Biochemist: The target is a TusA family sulfurtransferase from Photobacterium, or possibly one domain of it: MEIPKLDLTDTRCPLALLMAKRTCRQLKAGQPLEIHICDTGSRKDIPRYLLNHGFQVHIQSDNPQLLVITVTRRL

The starting design is an antibody Fv: VH: QVQLQQSGPRLVRPSQTLSLTCAISGDSISTSDYFWSWIRQSPSRGLEWLGRTYYEDGWDNDYAVSVKSRITVNPDTSRNQFTLQLNSVTPEDTALYYCARDVFYGNELVGDYWGQGTLVTVSS VL: QSALTQPASVSGSPGQSITISCTGTSSDVEDLDNVSWYQQHPDKAPKVLLYDVDKRASGVSSRFSGSKSGNTASLTISGLQAEDQADYHCSSYLSSFREVFGGGTKLTVL

The predicted pose of the binder on its target:
Amino acid sequence: MEIPKLDLTDTRCPLALLMAKRTCRQLKAGQPLEIHICDTGSRKDIPRYLLNHGFQVHIQSDNPQLLVITVTRRL
Amino acid sequence: QVQLQQSGPRLVRPSQTLSLTCAISGDSISTSDYFWSWIRQSPSRGLEWLGRTYYEDGWDNDYAVSVKSRITVNPDTSRNQFTLQLNSVTPEDTALYYCARDVFYGNELVGDYWGQGTLVTVSS
Amino acid sequence: QSALTQPASVSGSPGQSITISCTGTSSDVEDLDNVSWYQQHPDKAPKVLLYDVDKRASGVSSRFSGSKSGNTASLTISGLQAEDQADYHCSSYLSSFREVFGGGTKLTVL
Repeated sequence: MEIPKLDLTDTRCPLALLMAKRTCRQLKAGQPLEIHICDTGSRKDIPRYLLNHGFQVHIQSDNPQLLVITVTRRL
Repeated sequence: QVQLQQSGPRLVRPSQTLSLTCAISGDSISTSDYFWSWIRQSPSRGLEWLGRTYYEDGWDNDYAVSVKSRITVNPDTSRNQFTLQLNSVTPEDTALYYCARDVFYGNELVGDYWGQGTLVTVSS
Repeated sequence: QSALTQPASVSGSPGQSITISCTGTSSDVEDLDNVSWYQQHPDKAPKVLLYDVDKRASGVSSRFSGSKSGNTASLTISGLQAEDQADYHCSSYLSSFREVFGGGTKLTVL
């Protein structure tokens, strides 16, 4: 089963945050999205935004070069 | 040929609400690639971004922390315009107010079209 | 006080190069990867010159260039011309999609 992916590894905030907002607003209940983030500001701002706006965020991988999170709507 | 035309009162008394309107021609306010901001300018604080409204599968807003308790920026799609309301003004809100269209240049939002500016004085 | 600090004024003679600095003064702007520069002539709205530190907006002369080192971004104007006399503003972002401007720099062309 293929989970949709949003690749933000070449993007910085504010653009990265907008792209995350845009994609996550389309999620239905139970639909996961995988987001890949490199930018230091984005690694902080995107999870914080999503947690405060009705989403759950699960860290799949967190190393200095890459953050991978899985996002779902909070029930 | 995008134009932003501002209107609104130039004198507002302390404790009242400052209200300004920015009418858009040459674009639709609902275009998802454009973001609609209010910025003000004063000698003591320079340029100060206040807030924005934009359409991304619904209307959304961002506000500057310094004014977020007092500011509202609203779209009016039927008139293709957006408004600034700033509540409970003091003389420190005296400034030249601009509306602007923001667009992404690379990773950043930048104002590429600005209104003509409205000097608003807050005074008894 | 702004989170971005610029000198109040700079001056130069025609044909010279000048540099205007923009320094982050709070932890929220430590890395100035998102810096824009605006030019503002008297009684006019600002006009974007540079974005993403060093990229020129469409139609902007190659005499305008940008750079950064640490927490300081710089706008350099080479081959200074009388028409460059204006105010110059840097901008960046605080966290959460919020813009901040420097205090502005008045450039006088002697």

How does it sit?

Structural biologist: Every structure and binding outcome here is a computational prediction, not an experimental measurement. H: and L: mark the antibody's heavy and light chains, target residues have no prefix, and numbering is sequential along each chain.

H:Phe35, H:Phe104, L:Tyr93 and L:Phe97 cover a hydrophobic patch formed by Pro14, Leu15 and Leu18. H:Glu56 and H:Asp60 pair with basic residues on the same helical stretch, while H:Asn107 and several light-chain residues surround Arg12 in the adjoining loop.

Biochemist: What does H:Glu56Asp/H:Asn107Gln do?

Structural biologist: H:Glu56 lies against Leu18 and pairs with Arg22, and H:Asn107 hydrogen-bonds to the backbone of Arg12 and Leu15. The calculation favors this candidate, making it the incumbent, the best design so far. The aspartate keeps the salt bridge and bonds to Arg25 through its backbone. The glutamine trades the Leu15 bond for one to Asp10's backbone. Neither mutation can be credited separately.

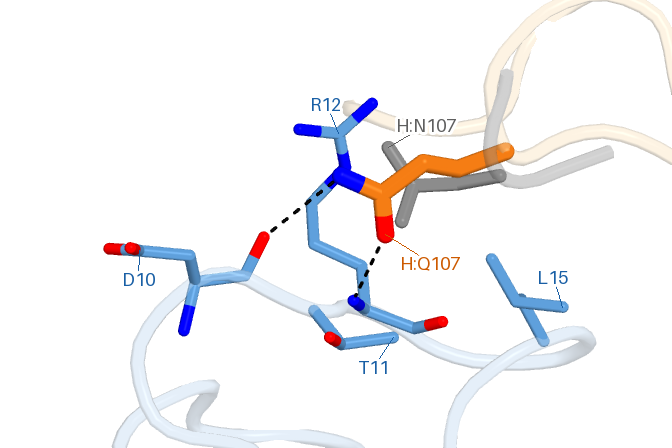
H:Asn107Gln beside Asp10, Thr11, Arg12 and Leu15, with the old side chain gray, the new one orange and target residues blue. Dashes in these pictures mark polar contacts in a single prediction; some don't hold up in repeat predictions, and the text doesn't count them.

Biochemist: And H:Asp56Leu/L:Asn34Ile/L:Phe97Met?

Structural biologist: H:Asp56 holds Arg22 and Arg25, L:Asn34 grazes Cys13 and Pro14, and L:Phe97 spans Pro14, Leu17, Leu18 and Lys21. Predicted affinity falls, so the incumbent stays. Leucine rests against Arg22 but cannot pair with its charge, and methionine reaches only Pro14 and Leu17. Either loss could be responsible.

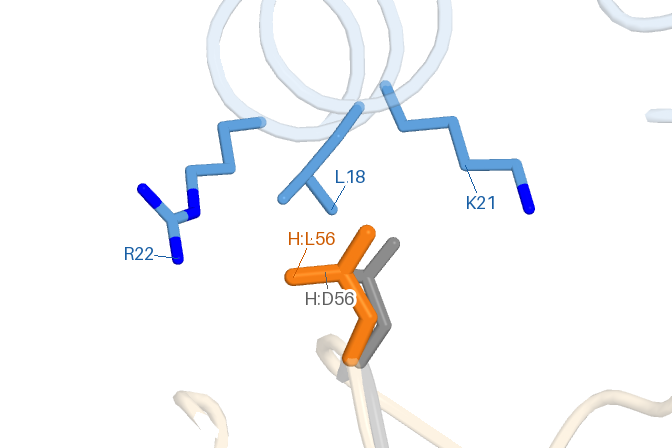
H:Asp56Leu near Leu18, Lys21 and Arg22, with the old binder overlaid on the new pose.

Biochemist: How about H:Phe35Ala/H:Asp60Glu?

Structural biologist: H:Phe35 touches Leu18, and H:Asp60 forms salt bridges with Lys21 and Arg25. The pair is expected to hurt and is dropped. Glutamate keeps both bridges, whereas alanine makes no lasting contact, and H:Ser32 loses a backbone bond to Arg22. The missing ring is a plausible cause, though not an isolated one.

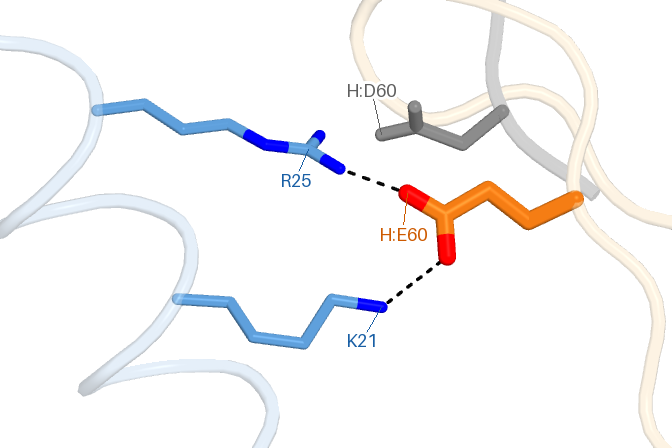
H:Asp60Glu with Lys21 and Arg25.

Biochemist: What happens with H:Asp60Glu/H:Phe104Ile/L:Tyr93Ile?

Structural biologist: H:Asp60 has those two bridges, H:Phe104 covers Pro14, Leu15 and Leu18, and L:Tyr93 leans on Pro14. The candidate is strongly disfavored by the calculation. No reliable pose emerges, so I can only suggest that branched isoleucines substitute poorly for flat rings around the proline.

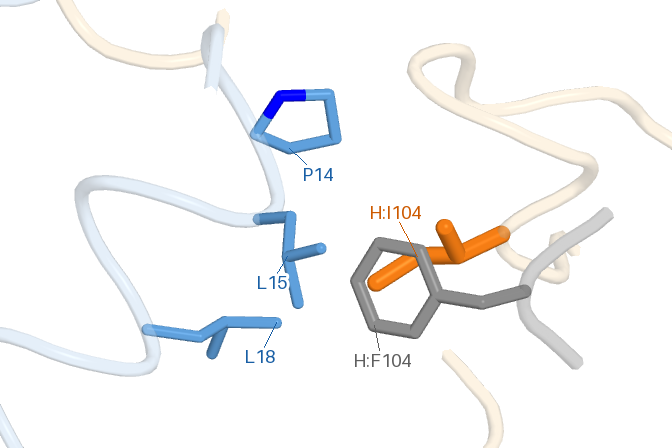
H:Phe104Ile with Pro14, Leu15 and Leu18.

Biochemist: And H:Asp57Arg/L:Asn34Phe/L:Ser96Val?

Structural biologist: H:Asp57 brushes Arg25, L:Asn34 just reaches Cys13 and Pro14, and the backbone of L:Ser96 bonds to Asp45. Predicted affinity falls sharply, and the antibody cannot be placed with confidence. Positive charge near Arg25 or bulk near Cys13 might interfere, but there are no dependable contacts to check.

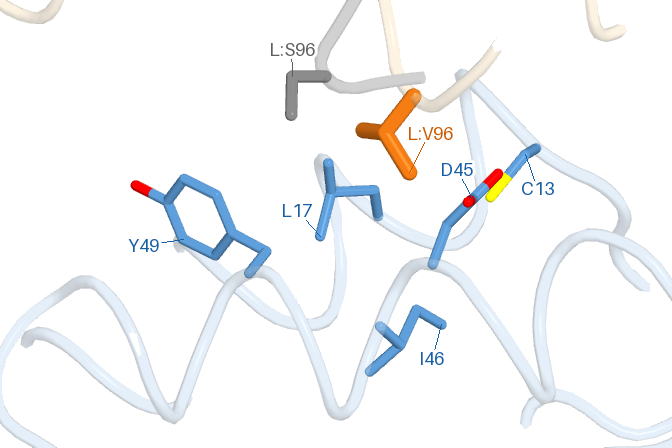
L:Ser96Val among Cys13, Leu17, Asp45, Ile46 and Tyr49.

Biochemist: What about H:Gly58Glu/H:Gln107Asn/H:Glu108Val?

Structural biologist: H:Gly58 skims Arg25, H:Gln107 bonds to the backbone of Asp10 and Arg12, and H:Glu108 has no consistent partner. The predicted effect is positive, and this becomes the incumbent. H:Glu58 forms a salt bridge with Arg25, the restored asparagine regains its backbone bond to Leu15, and valine lightly touches Pro14. Better placement of negative charge and the recovered bond may both contribute.

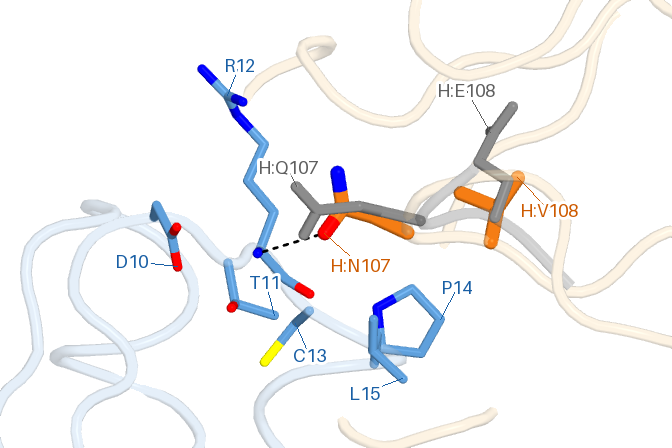
H:Gln107Asn/H:Glu108Val beside the target stretch from Asp10 to Leu15.

Biochemist: What does H:Phe104Val do?

Structural biologist: That ring, in CDR-H3, lies across Pro14, Leu15 and Leu18. The mutation is expected to hurt. Valine retains only Leu15, so it is probably too short to cover the patch, despite being hydrophobic.

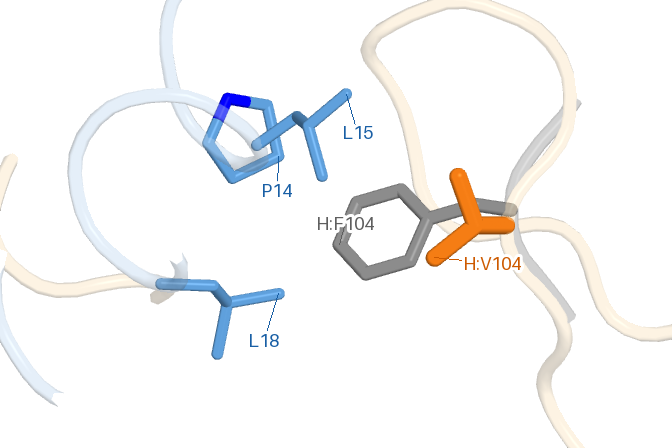
H:Phe104Val with Pro14, Leu15 and Leu18.

Biochemist: And L:Ser96Met?

Structural biologist: This CDR-L3 serine bonds to Asp45 through its backbone. Predicted affinity is essentially unchanged, so serine stays. Methionine settles against Arg48 and Tyr49 instead, perhaps exchanging one interaction for another of similar worth.

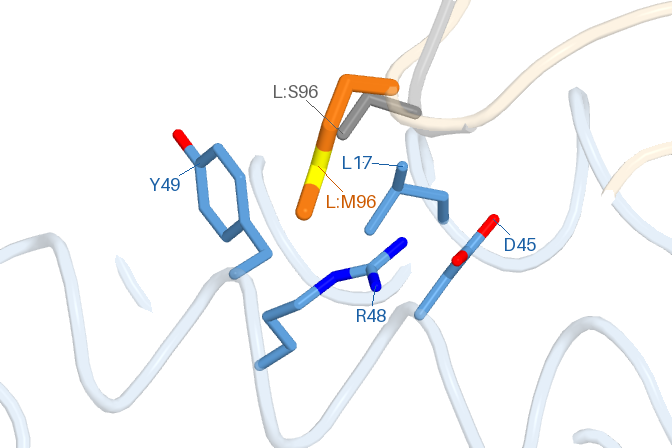
L:Ser96Met with Leu17, Asp45, Arg48 and Tyr49.

Biochemist: How does L:Asn34Lys/L:Phe97Ile fare?

Structural biologist: In this incumbent, L:Asn34 bonds to Cys13's backbone, and L:Phe97 covers Pro14, Leu17 and Leu18. The predicted effect is strongly negative. Lysine preserves the bond, but isoleucine loses both leucines, and H:Asn107 loses its Leu15 bond. New polar contacts, including an H:Asp62 salt bridge to Lys21, apparently cannot compensate.

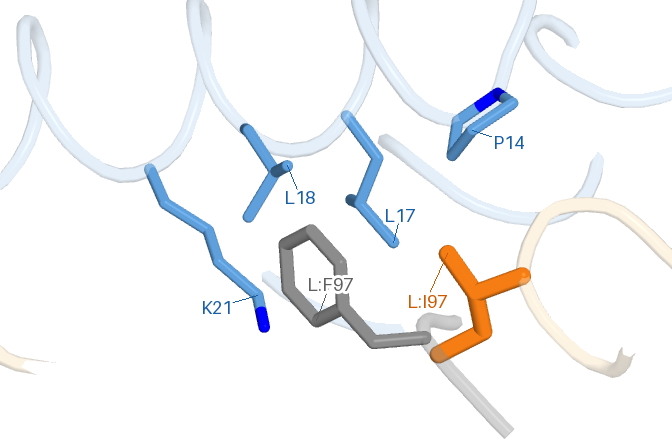
L:Phe97Ile with Pro14, Leu17, Leu18 and Lys21.

Biochemist: And H:Phe104Tyr/L:Asp33Ala?

Structural biologist: H:Phe104 sits on the hydrophobic patch, while L:Asp33 pairs with Arg12, close to the like-charged Asp39. The calculation strongly disfavors the combination. Tyrosine keeps the ring's contacts, and alanine still touches Arg12 but forms no salt bridge. The cost could come from that lost bridge, a hydroxyl in nonpolar surroundings, or both.

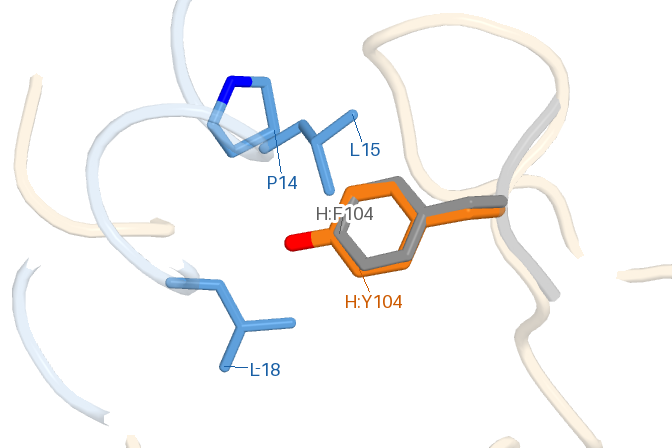
H:Phe104Tyr with Pro14, Leu15 and Leu18.

Biochemist: What about H:Asn107Gln alone?

Structural biologist: The asparagine bonds to the backbone of Arg12 and Leu15. Predicted affinity falls. Glutamine again reaches Asp10 and Thr11 but gives up the backbone-to-backbone bond with Leu15, and H:Asp57 loses a bond to Gln26. The shorter amide seems to fit this loop better, which suggests that H:Glu56Asp drove the first candidate's gain, although the background differs.

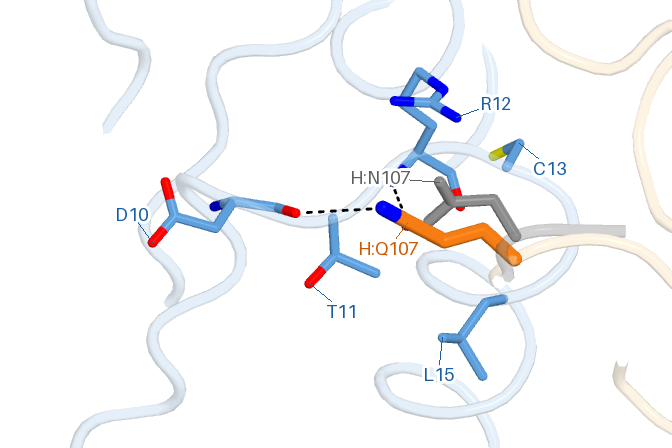
H:Asn107Gln with Asp10, Thr11, Arg12, Cys13 and Leu15.

Biochemist: And H:Phe104Leu?

Structural biologist: Phenylalanine contacts Pro14 and both Leu15 and Leu18. The predicted effect is negative. Leucine holds the latter two but misses Pro14, even as H:Val108 closes onto that proline. Aromatic faces stack well on proline, which may explain why neither leucine nor valine matches the ring.

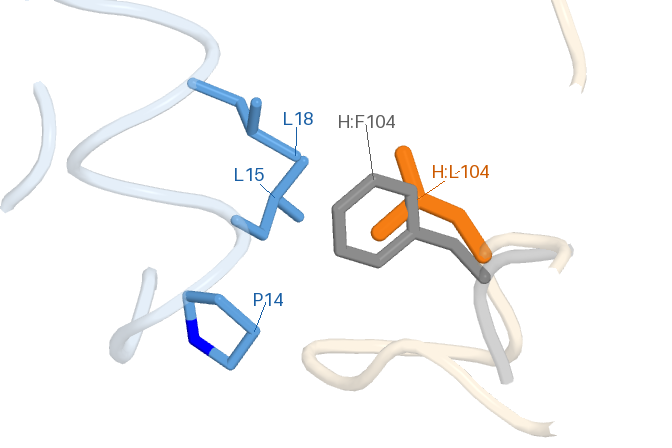
H:Phe104Leu with Pro14, Leu15 and Leu18.

Biochemist: What comes of H:Phe104Tyr/H:Asn107Gln/L:Glu30Asp?

Structural biologist: The heavy-chain residues hold the patch and the Arg12 loop, and L:Glu30 has no stable contact. This candidate is expected to hurt considerably. Tyrosine misses Pro14 this time, glutamine forfeits the Leu15 bond, and aspartate finds no partner. The two CDR-H3 losses may add up.

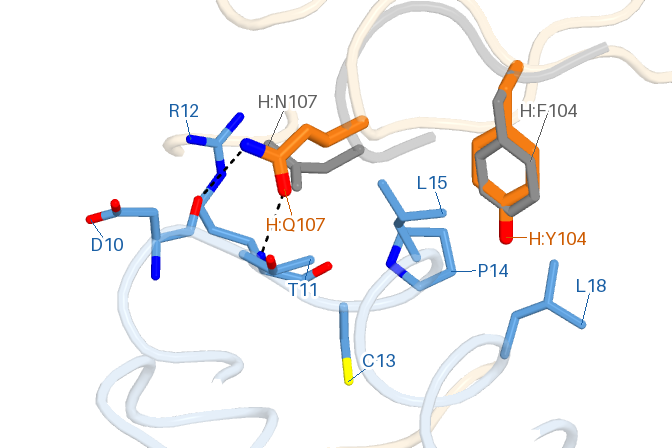
H:Phe104Tyr/H:Asn107Gln beside Asp10 through Leu15, and Leu18.

Biochemist: And L:Tyr93Val/L:Ser95Gly/L:Phe97Val?

Structural biologist: L:Tyr93 rests on Pro14, L:Ser95 grazes Asp45 and Arg48, and L:Phe97 covers Pro14, Leu17 and Leu18. Predicted affinity falls steeply. All three replacements make only glancing contact, and H:Asn107 loses its Leu15 bond. Removing both rings probably uncovers much of the patch, though the individual effects cannot be separated.

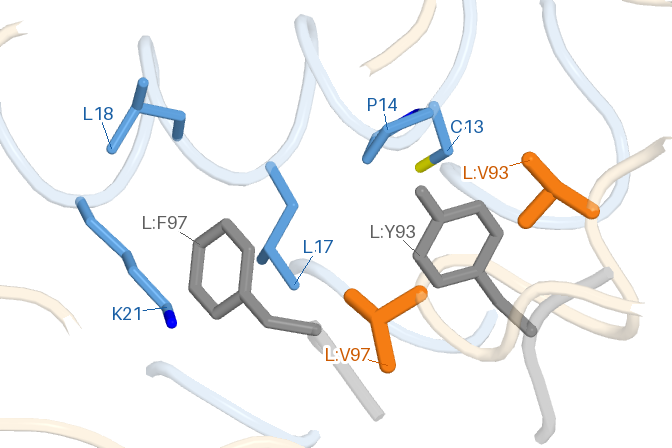
L:Tyr93Val/L:Phe97Val with Cys13, Pro14, Leu17, Leu18 and Lys21.

Biochemist: How about H:Ser32Trp/H:Asp60Gln?

Structural biologist: The backbone of H:Ser32 bonds to Arg22, and H:Asp60 pairs with Lys21 and Arg25. The pair is heavily disfavored by the calculation, and its pose is too uncertain to interpret. Tryptophan might crowd the interface, and neutral glutamine cannot form salt bridges.

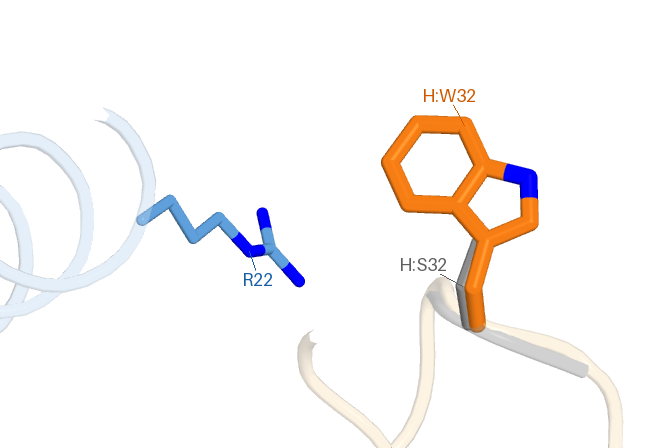
H:Ser32Trp near Arg22, with the variant overlaid on the earlier design's pose.

Biochemist: What does H:Phe35Trp do?

Structural biologist: This CDR-H1 ring touches Leu18. The predicted effect is about neutral, so phenylalanine stays. Tryptophan makes the same contact, suggesting there is room for a larger ring but little to gain from it.

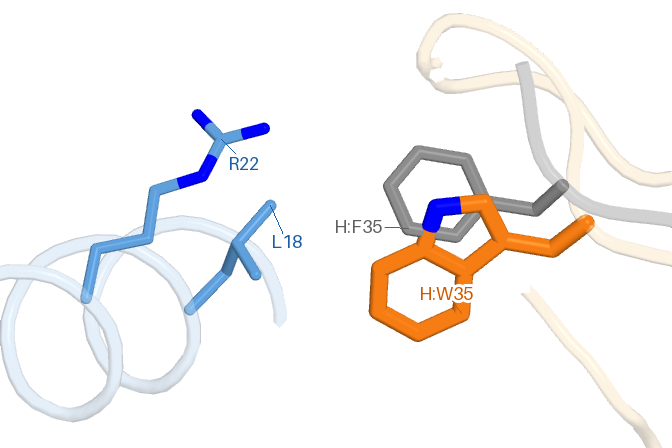
H:Phe35Trp with Leu18 and Arg22.

Biochemist: And L:Ser95Gly alone?

Structural biologist: The serine only brushes Asp45 and Arg48. Predicted affinity rises sharply, giving a new incumbent. Glycine itself hardly meets Asp45, but L:Tyr93 now lies against Cys13 and Asp45 and hydrogen-bonds to the latter. Meanwhile, H:Glu58 loses its Arg25 bridge and H:Asp57 its Gln26 bond. Glycine's backbone freedom probably lets CDR-L3 seat the tyrosine better, a benefit unavailable to the earlier candidate that also removed that ring.

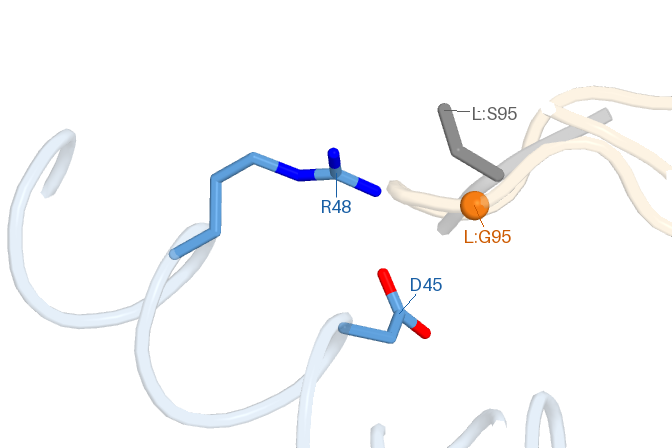
L:Ser95Gly with Asp45 and Arg48.

Biochemist: Which design is best overall?

Structural biologist: That incumbent, which carries H:Glu56Asp/H:Gly58Glu/H:Glu108Val/L:Ser95Gly. The calculation strongly favors it over the start, and its interface is modelled with confidence.

Its sequence is: VH: QVQLQQSGPRLVRPSQTLSLTCAISGDSISTSDYFWSWIRQSPSRGLEWLGRTYYDDEWDNDYAVSVKSRITVNPDTSRNQFTLQLNSVTPEDTALYYCARDVFYGNVLVGDYWGQGTLVTVSS VL: QSALTQPASVSGSPGQSITISCTGTSSDVEDLDNVSWYQQHPDKAPKVLLYDVDKRASGVSSRFSGSKSGNTASLTISGLQAEDQADYHCSSYLGSFREVFGGGTKLTVL

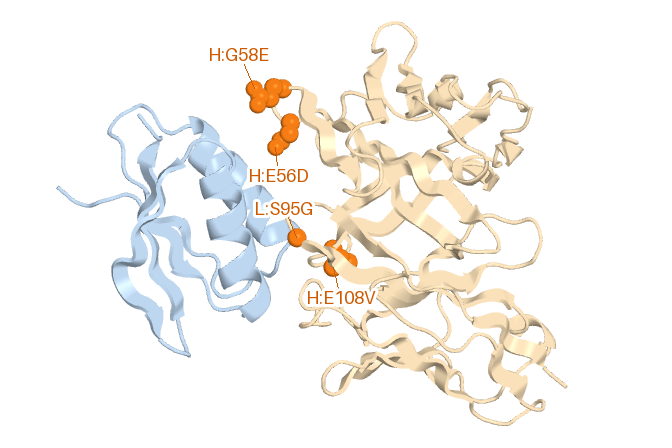
The whole final complex, with the target pale blue, the binder pale orange and side chains that differ from the start as orange spheres.

Biochemist: So what does this target want from a binder?

Structural biologist: The predictions favor aromatic cover over Pro14, Leu15, Leu17 and Leu18. The case is clearest for H:Phe104, where smaller side chains are disfavored on their own. L:Tyr93 and L:Phe97 also look important, though they are only replaced in combinations, and H:35 accepts phenylalanine or tryptophan.

Around that patch, the favored designs match basic residues with acids: H:Asp56 for Arg22 and Arg25, H:Asp60 for Lys21, and L:Asp33 and L:Asp52 beside Arg12. The calculation also prefers asparagine at H:107, bonded to the target's backbone, and glycine at L:95, which appears to help L:Tyr93 reach Asp45.

The predictions argue against shrinking the rings or lengthening H:Asn107. With less certainty, since the mutations come in groups, they also argue against tyrosine at H:104 and against neutralizing H:Asp56, H:Asp60 or L:Asp33.